The target, a TusA family sulfurtransferase from Thermoproteaceae: MRIVARYSFSRDDSCHKMGLRHPAYILMEHLQRLAPGEAVEAATDDADWALTIETIAKAAGFKVEKRAEGPVAVLLIQKIL

The starting binder, a nanobody: QVQLQESGGGLVQAGGSLRLSCAASGRTVSDITNGWYRQAPGKEREFVATIFRLGVTHYADSVKGRFTISRDNAKNTVYLQMNSLKPEDTAVYYCAADEPPPEPSPSEWGLPPDYWGQGTQVTVSS

Structure prediction before any mutation:
């Protein structure tokens, strides 16, 4: 497994402020370009975004491992095949 | 280059509905990120909704539950279905699109999208 990118953002990085280039959106576009064995990491204190990213990635067939570092959720999202 | 053409705007009573269309050319809508922004008189342009290449959608809090973004790949068109309209929704609505770079770059986070339509006026009367 090789982590090829790391995304971090907070609740203050709202979609109202960042629009289409919000890091969560960029992360989800990156998932489509992952090769088998590659992973991306996402860190956020925004629980709604953490749940959304986990749900979408699992539905798209990615392996998702989740841990908490205080108030921050850390997601490791890996393309298996 | 991507060209975007909005349609479907107009005058509607509060509580009513409208569907905006954004016809794209130059690129397939399933290969780009699409979204809607709006700008009310005297205000800054604000994000409304987005649909990503994978079909994931996201909405501004002010429209969540009332607006639905969708796309029709066969017609190369993105839609914004606006229900339960309020006078506060009065604005020029812009279709926007972005050709995201292949590599992530924090310096590009939050920058405006690359492509814009001309806008369509939505007016909600009380």
């Amino acid at each position: 497994m090789r982590i090829v990118a790391r995304y971090s953002f907070s609740r203050d990085d709202s979609c109202h402020k960042m629009g289409l280039r919000h890091p969560a959106y960029i992360l989800m576009e990156h998932l489509q370009r992952l090769a088998p064995g590659e992973a991306v990491e996402a860190a956020t204190d925004d629980a709604d975004w953490a749940l959304t990213i986990e749900t979408i990635a699992k539905a798209a067939g990615f392996k998702v491992e989740k841990r908490a570092e205080g108030p921050v959720a850390v997601l490791l999202i890996q393309k298996i095949l | 280059q991507v060209q975007l053409q909005e349609s479907g705007g107009g005058l509607v009573q509060a509580g009513g509905s409208l569907r905006l269309s954004c016809a794209a050319s130059g690129r397939t809508v399933s290969d780009i990120t699409n979204g809607w922004y709006r700008q009310a008189p005297g205000k800054e342009r604000e994000f409304v909704a987005t649909i990503f290449r994978l079909g994931v959608t996201h909405y501004a809090d002010s429209v969540k539950g009332r607006f639905t973004i969708s796309r029709d790949n066969a017609k190369n068109t993105v839609y914004l279905q606006m229900n339960s309209l309020k006078p506060e929704d009065t604005a020029v609505y812009y279709c926007a699109a972005d050709e995201p770079p292949p590599e992530p770059s924090p310096s590009e986070w939050g920058l405006p999208p690359d492509y814009w339509g001309q806008g369509t006026q939505v007016t909600v009367s009380s």

The site combines a target loop carrying G19, L20 and R21 with a helical surface bearing Y25, I26, E29 and R33. The binder's CDR2 lies against target Y25 and E29, framework residues meet the loop, and CDR3 surrounds target R21. Numbering is sequential along each chain, not an antibody scheme.

All structures and binding changes here are computational predictions, not measurements. Each step makes one or more swaps in the parent, the best binder so far.

Step 1. What follows from D to N at position 98 and W to V at position 109? D98 forms a salt bridge with target R21, and W109 rests on target Y7, P23 and I26.

Result: Predicted affinity rises sharply, and both swaps enter the parent. N98 touches target L20 and hydrogen-bonds to its backbone, while V109 sits against target M18 and P23. A neutral amide and a smaller hydrophobe may fit this loop better, though neither is tested alone.

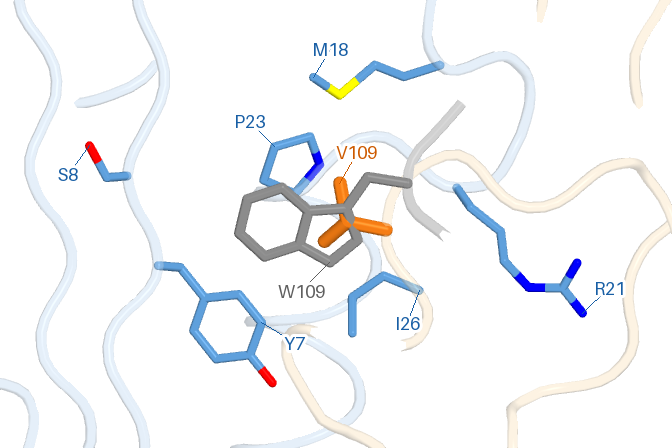
W to V at position 109, old side chain gray and new orange, with target Y7, M18, P23 and I26 in blue. Only one of the repeated predictions is pictured each time, with dashes for its possible hydrogen bonds; the description keeps to bonds found in a majority of the models.

Step 2. What about H to F at position 58, E to D at 108, V to W at 109 and L to K at 111? On the target, H58 touches C15, E108 meets R21 and I26, V109 meets M18 and P23, and L111 touches R21.

Result: Computed binding drops steeply, and no reliable pose emerges. Restored bulk at 109 or a lysine near positive target R21 could be responsible.

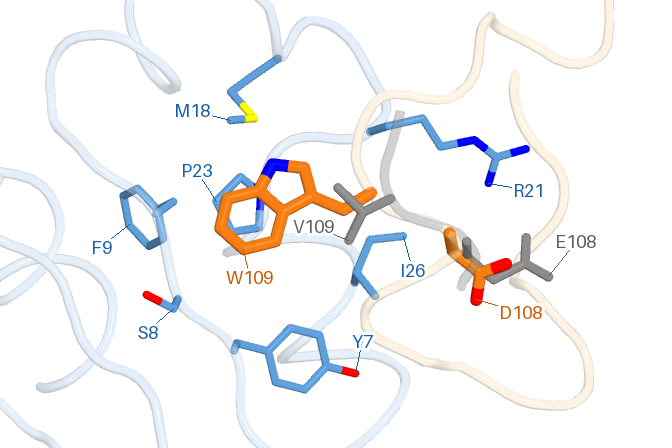
V to W at position 109 and E to D at 108, near target M18, R21, P23 and I26.

Step 3. How does P to L at position 101 fare? The proline leans on target E29.

Result: This swap is expected to reduce affinity greatly. L101 touches target I26 and E29, and its backbone hydrogen-bonds to E29 and R33, while binder P100 leaves E29. These contacts do not readily explain the loss.

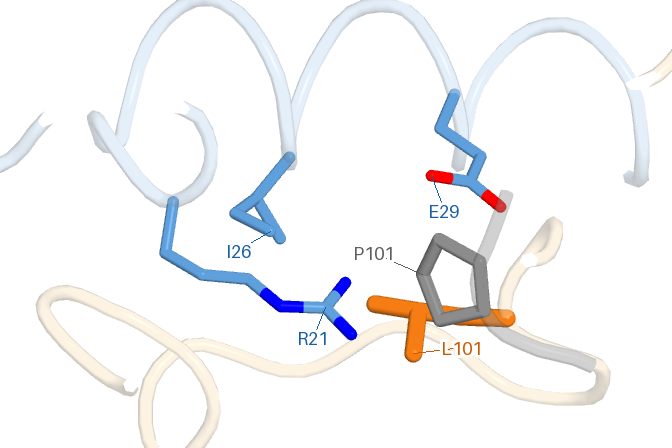
P to L at position 101, beside target R21, I26 and E29.

Step 4. What comes of N to Y at position 34, R to Y at 53, A to V at 97 and V to I at 109? N34 and A97 graze target L20, R53 pairs with target E29, and V109 contacts target M18 and P23.

Result: Predicted affinity falls far below the parent's. Y53 lies on target I56 and A60, I109 meets target P23 and I26, and the other two remain peripheral. Losing the salt bridge to E29 is a plausible contributor.

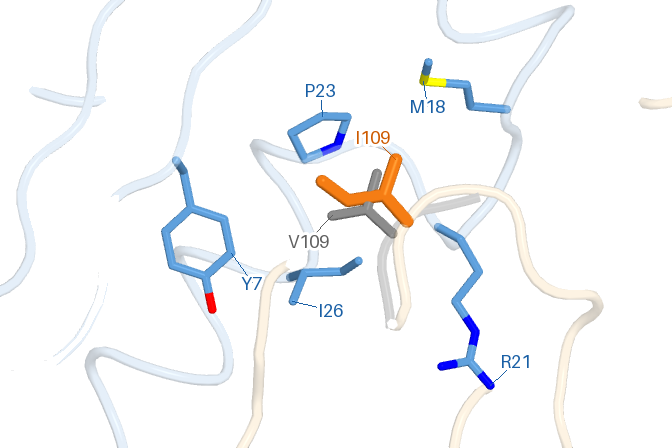
V to I at position 109, with target M18, P23 and I26.

Step 5. What does E to D at position 108 do alone? E108 makes a salt bridge with target R21 and touches I26.

Result: Computed binding goes up, and D108 joins the parent. The shorter acid keeps target I26 but gives up the bridge, and binder F47 and H58 lose target C15. That bridge appears dispensable, but the contacts leave the gain unexplained.

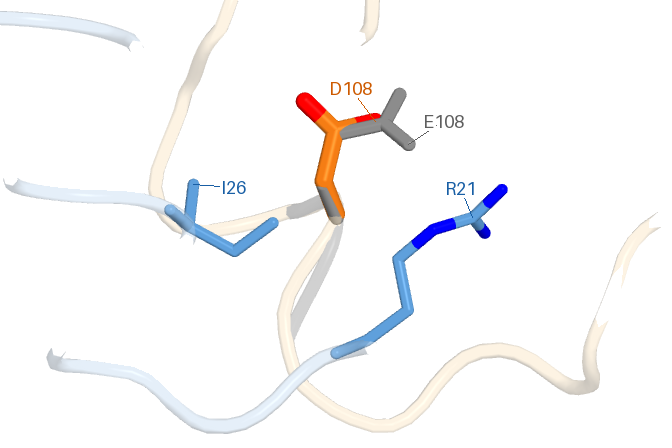
E to D at position 108, with target R21 and I26.

Step 6. How does P to L at position 101 behave in this parent? P101 still rests on target E29.

Result: Predicted affinity falls. L101 contacts target R21 and I26 and makes backbone hydrogen bonds to E29 and R33. Binder V109 loses target Y7 and I26, so the leucine may compete with it for space here.

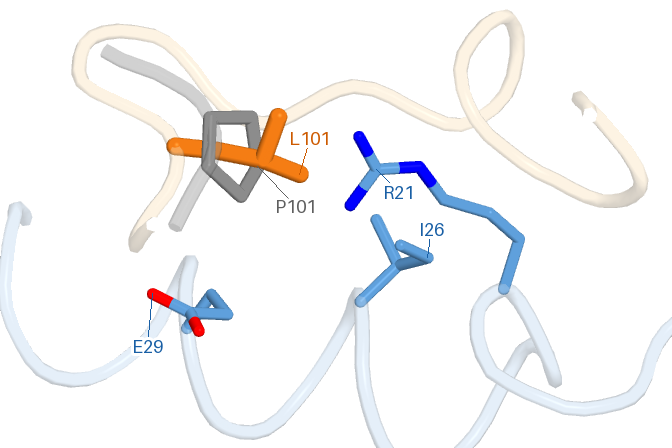
P to L at position 101, near target R21, I26 and E29.

Step 7. What happens with T to W at position 57 and P to L at 104? T57 brushes target Y25. P104 nestles against target E29, H30 and R33, with a backbone hydrogen bond to H30.

Result: A large fall in affinity is predicted, with no dependable pose. The rigid proline may shape CDR3 against the helix, although the tryptophan could also interfere.

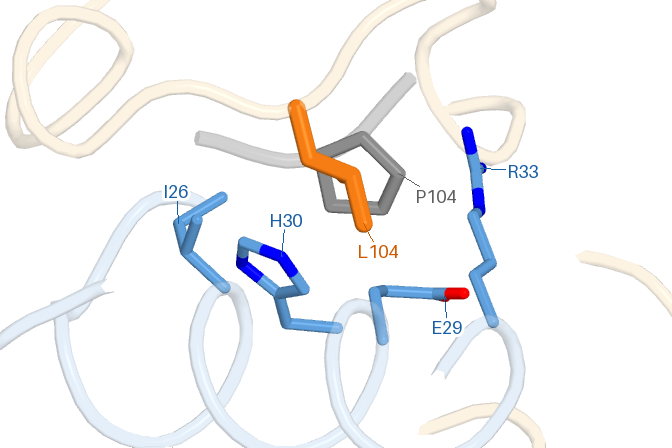
P to L at position 104, with target E29, H30 and R33.

Step 8. What about T to N at position 33 and D to P at 108? T33 touches target L20, and D108 touches target I26.

Result: Computed binding goes down sharply, and the binder docks differently. N33 has no lasting contact, and P108 only skims target V4. Proline's restricted backbone may redirect CDR3.

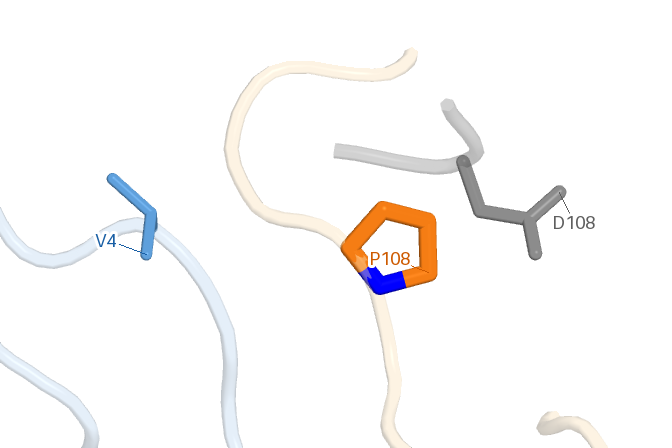
D to P at position 108 near target V4, with the old binder laid onto the new pose.

Step 9. What follows from V to F at position 109 and D to Q at 114? V109 sits on target Y7, P23 and I26, and D114 forms a salt bridge with target R21.

Result: The pair is expected to reduce affinity substantially. F109 meets target M18 and P23, while Q114 hardly reaches R21. Both the added bulk and the missing charge may matter.

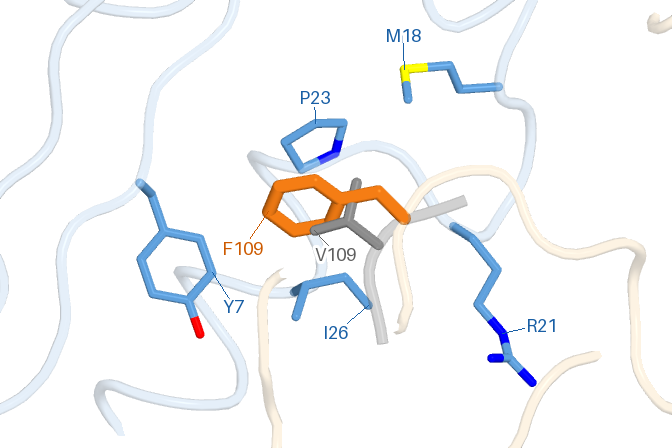
V to F at position 109, among target Y7, M18, P23 and I26.

Step 10. What does R to Q at position 53 do? R53 lies against target E29 in a salt bridge.

Result: Predicted affinity falls steeply. Q53 makes only glancing contact with target E29 and Q32. Glutamine is polar but neutral, so this single swap suggests that the charge pair matters.

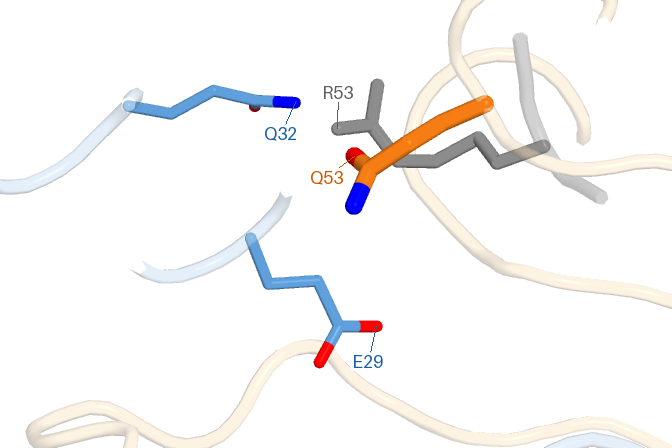
R to Q at position 53, with target E29 and Q32.

Step 11. What comes of T to S at position 33, N to M at 34, H to N at 58 and P to L at 101? T33 contacts target L20, which N34 grazes. H58 rests on target W49, and P101 on target E29.

Result: Together they are expected to enhance affinity, and all four pass into the parent. S33 and M34 scarcely touch the target, and N58 keeps W49. L101 meets target I26, with backbone hydrogen bonds to E29 and R33. Binder V56 gains target M28 and a backbone hydrogen bond to Y25. Since L101 alone lowers predicted affinity in steps 3 and 6, its companions may accommodate it or outweigh its cost.

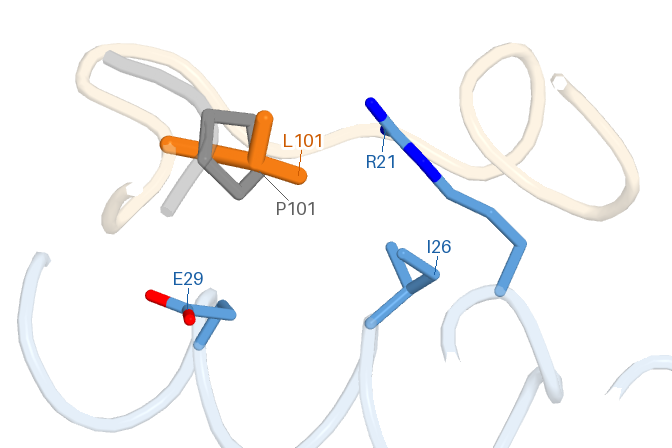
P to L at position 101, alongside target R21, I26 and E29.

Step 12. How do P to N at position 104 and L to I at 111 fare? P104 contacts target E29, H30 and R33, and L111 lies along target R21.

Result: Computed binding drops heavily, leaving the pose uncertain. As in step 7, removing the proline may loosen CDR3, but again it is not the only swap.

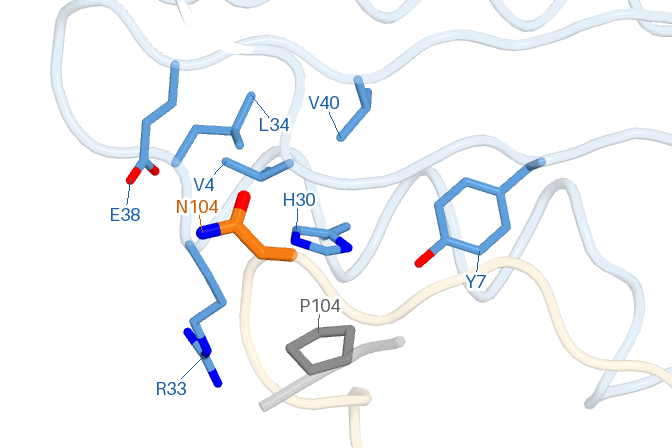
P to N at position 104, laid onto the earlier design's pose, near target Y7, H30 and R33.

Step 13. What happens with P to S at position 106 and V to W at 109? P106 covers target A5 and Y7, and V109 touches target Y7, M18, P23 and I26.

Result: Predicted affinity is much lower. S106 just brushes target Y7, and W109 meets target S8 and P23. Tryptophan seems to fit this patch less well than valine, and serine offers little nonpolar surface.

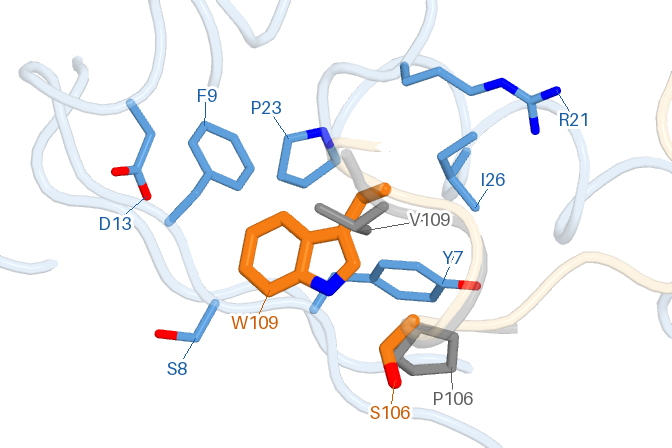
V to W at position 109 and P to S at 106, with target Y7, S8 and P23.

Step 14. What about T to L at position 50, P to R at 104, P to Y at 106 and L to Y at 111? T50 touches target G19 and L20 and hydrogen-bonds to Y25. P104 meets target E29, H30 and R33, P106 meets A5 and Y7, and L111 meets R21.

Result: Computed binding goes far down, with no trustworthy pose to inspect. Four larger side chains may crowd the interface.

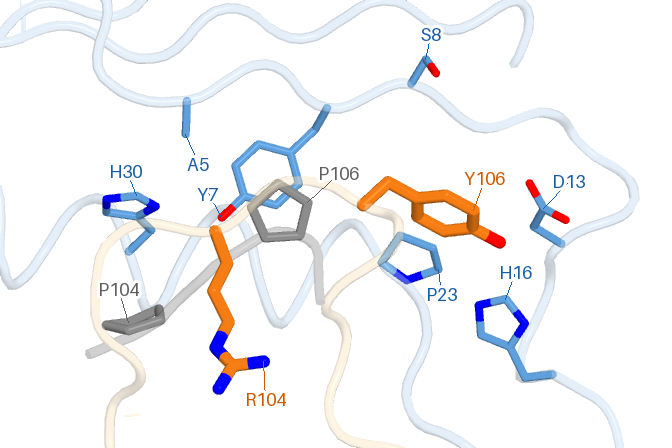
P to Y at position 106 and P to R at 104, with target A5, Y7 and H30.

Step 15. What follows from G to I at position 35, I to L at 51, N to L at 98 and L to F at 111? G35 and I51 skim target L20 and Y25 respectively. N98 hydrogen-bonds to the L20 backbone, and L111 touches target R21.

Result: Predicted affinity falls, and the pose shifts. I35 meets target Y25, L98 meets R21 and Y25, F111 bonds backbone to backbone with R21, and L51 has no stable contact. Position 98 and binder Y37 lose their hydrogen bonds to the target backbone, which the new packing may not repay.

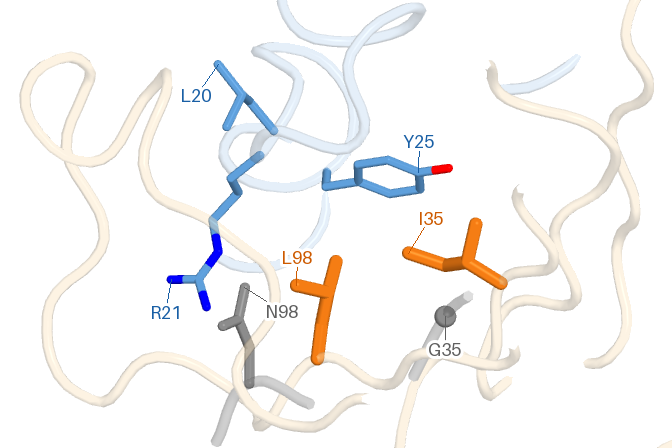
N to L at position 98 and G to I at 35, with target L20, R21 and Y25.

Step 16. What comes of I to F at position 32, S to T at 33, E to I at 103 and V to S at 109? I32 and E103 have no persistent contacts, S33 grazes target L20 and E29, and V109 touches target Y7, M18, P23 and I26.

Result: The set is expected to reduce affinity strongly. F32 and I103 stay unengaged, T33 meets target L20 and Y25, and S109 retains only P23. Serine is probably too small and polar here, though binder T50 also loses its hydrogen bond to target Y25.

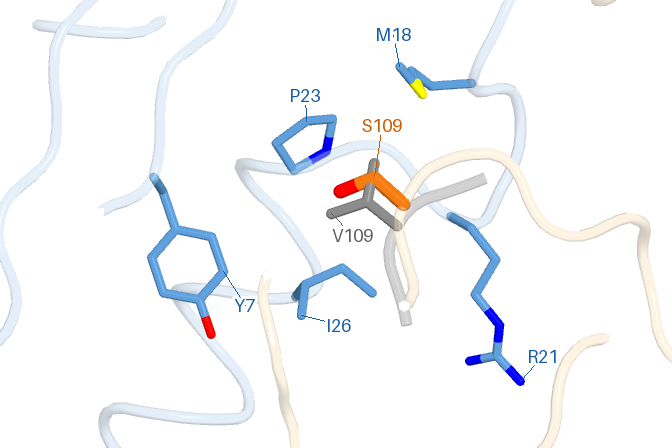
V to S at position 109, with target Y7, M18, P23 and I26.

Step 17. What does D to W at position 114 do? D114 pairs with target R21.

Result: Computed binding goes down by a wide margin. W114 hardly contacts R21, and binder Y37 and V109 lose their links to target M18. The missing salt bridge is the likely cause, consistent with step 9.

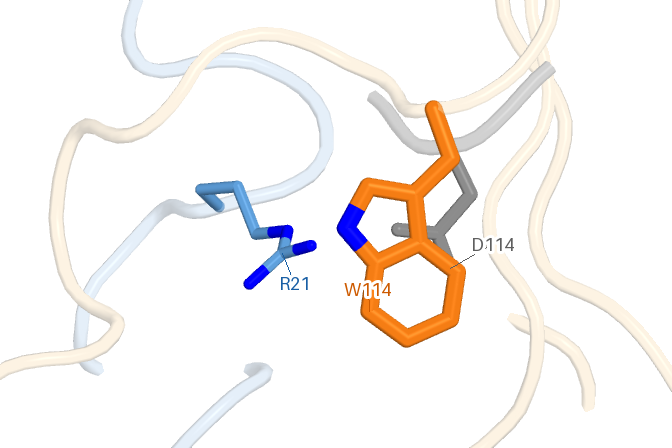
D to W at position 114, beside target R21.

Step 18. How do A to F at position 96 and P to E at 100 fare? A96 lightly touches target L20, and P100 skims target E29 and R33.

Result: Predicted affinity falls sharply. F96 finds no steady partner. E100 forms a salt bridge with target R33 but sits near negative E29, and binder Y37 moves off target L20 toward H16. Repulsion or this rearrangement may outweigh the new bridge.

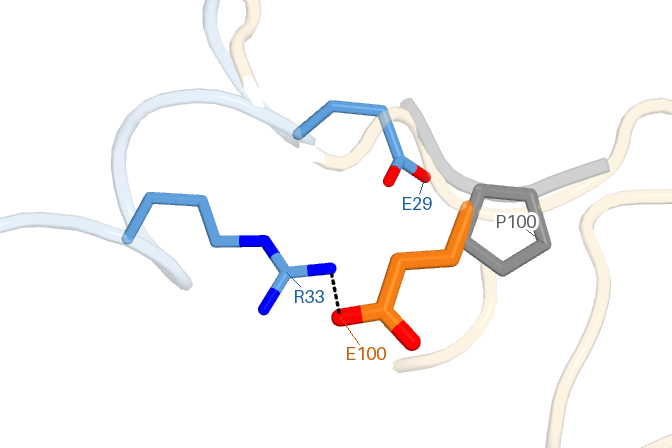
P to E at position 100, with target E29 and R33.

Step 19. What happens with M to E at position 34 and P to R at 100? M34 grazes target L20, and P100 grazes target E29 and R33.

Result: A large loss of affinity is predicted. E34 and R100 barely reach the target, while binder Y37 and T50 lose hydrogen bonds to target M18 and Y25 respectively. With both charges faring poorly at 100, proline may serve to shape CDR3, though neither swap is isolated.

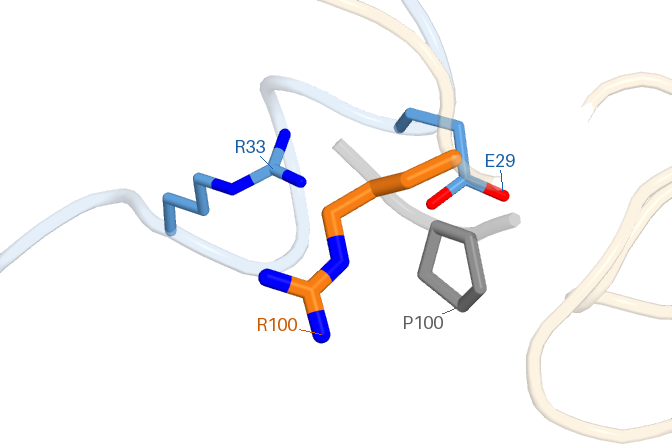
P to R at position 100, with target E29 and R33.

The best design comes from step 11 and has far higher predicted affinity than the start, with a confidently modelled interface. It carries S33, M34, N58, N98, L101, D108 and V109.

Its sequence: QVQLQESGGGLVQAGGSLRLSCAASGRTVSDISMGWYRQAPGKEREFVATIFRLGVTNYADSVKGRFTISRDNAKNTVYLQMNSLKPEDTAVYYCAANEPLPEPSPSDVGLPPDYWGQGTQVTVSS

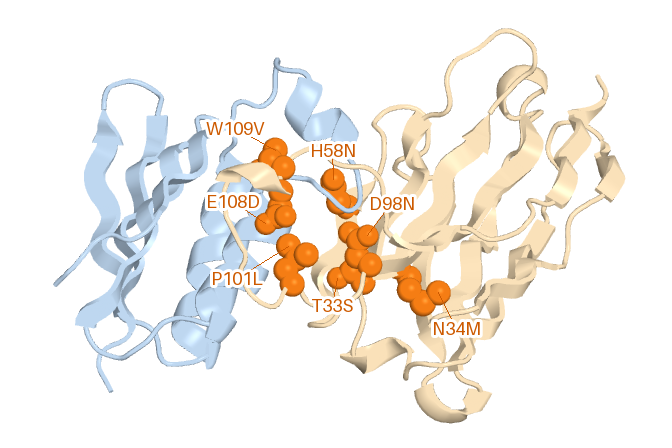
The final complex, target pale blue and binder pale orange, with side chains that differ from the start as orange spheres.

The predictions favor a binder with two charge pairs, each supported by a single swap: binder R53 with target E29, and binder D114 with target R21. Combined swaps suggest a compact hydrophobe, valine, at 109 for target Y7, M18, P23 and I26, an amide at 98 for the target L20 backbone, and prolines at 100, 104 and 106. At 108, aspartate is preferred to glutamate. Binder Y37, T50, F52 and V56 complete the modelled interface with hydrogen bonds and nonpolar contacts around target L20, Y25 and M28.

The predictions argue against neutralizing either charge pair, placing an aromatic residue or serine at 109, or trading hydrogen bonds to the target loop for bulk. Leucine at 101 is favored only as part of the group that also brings S33, M34 and N58.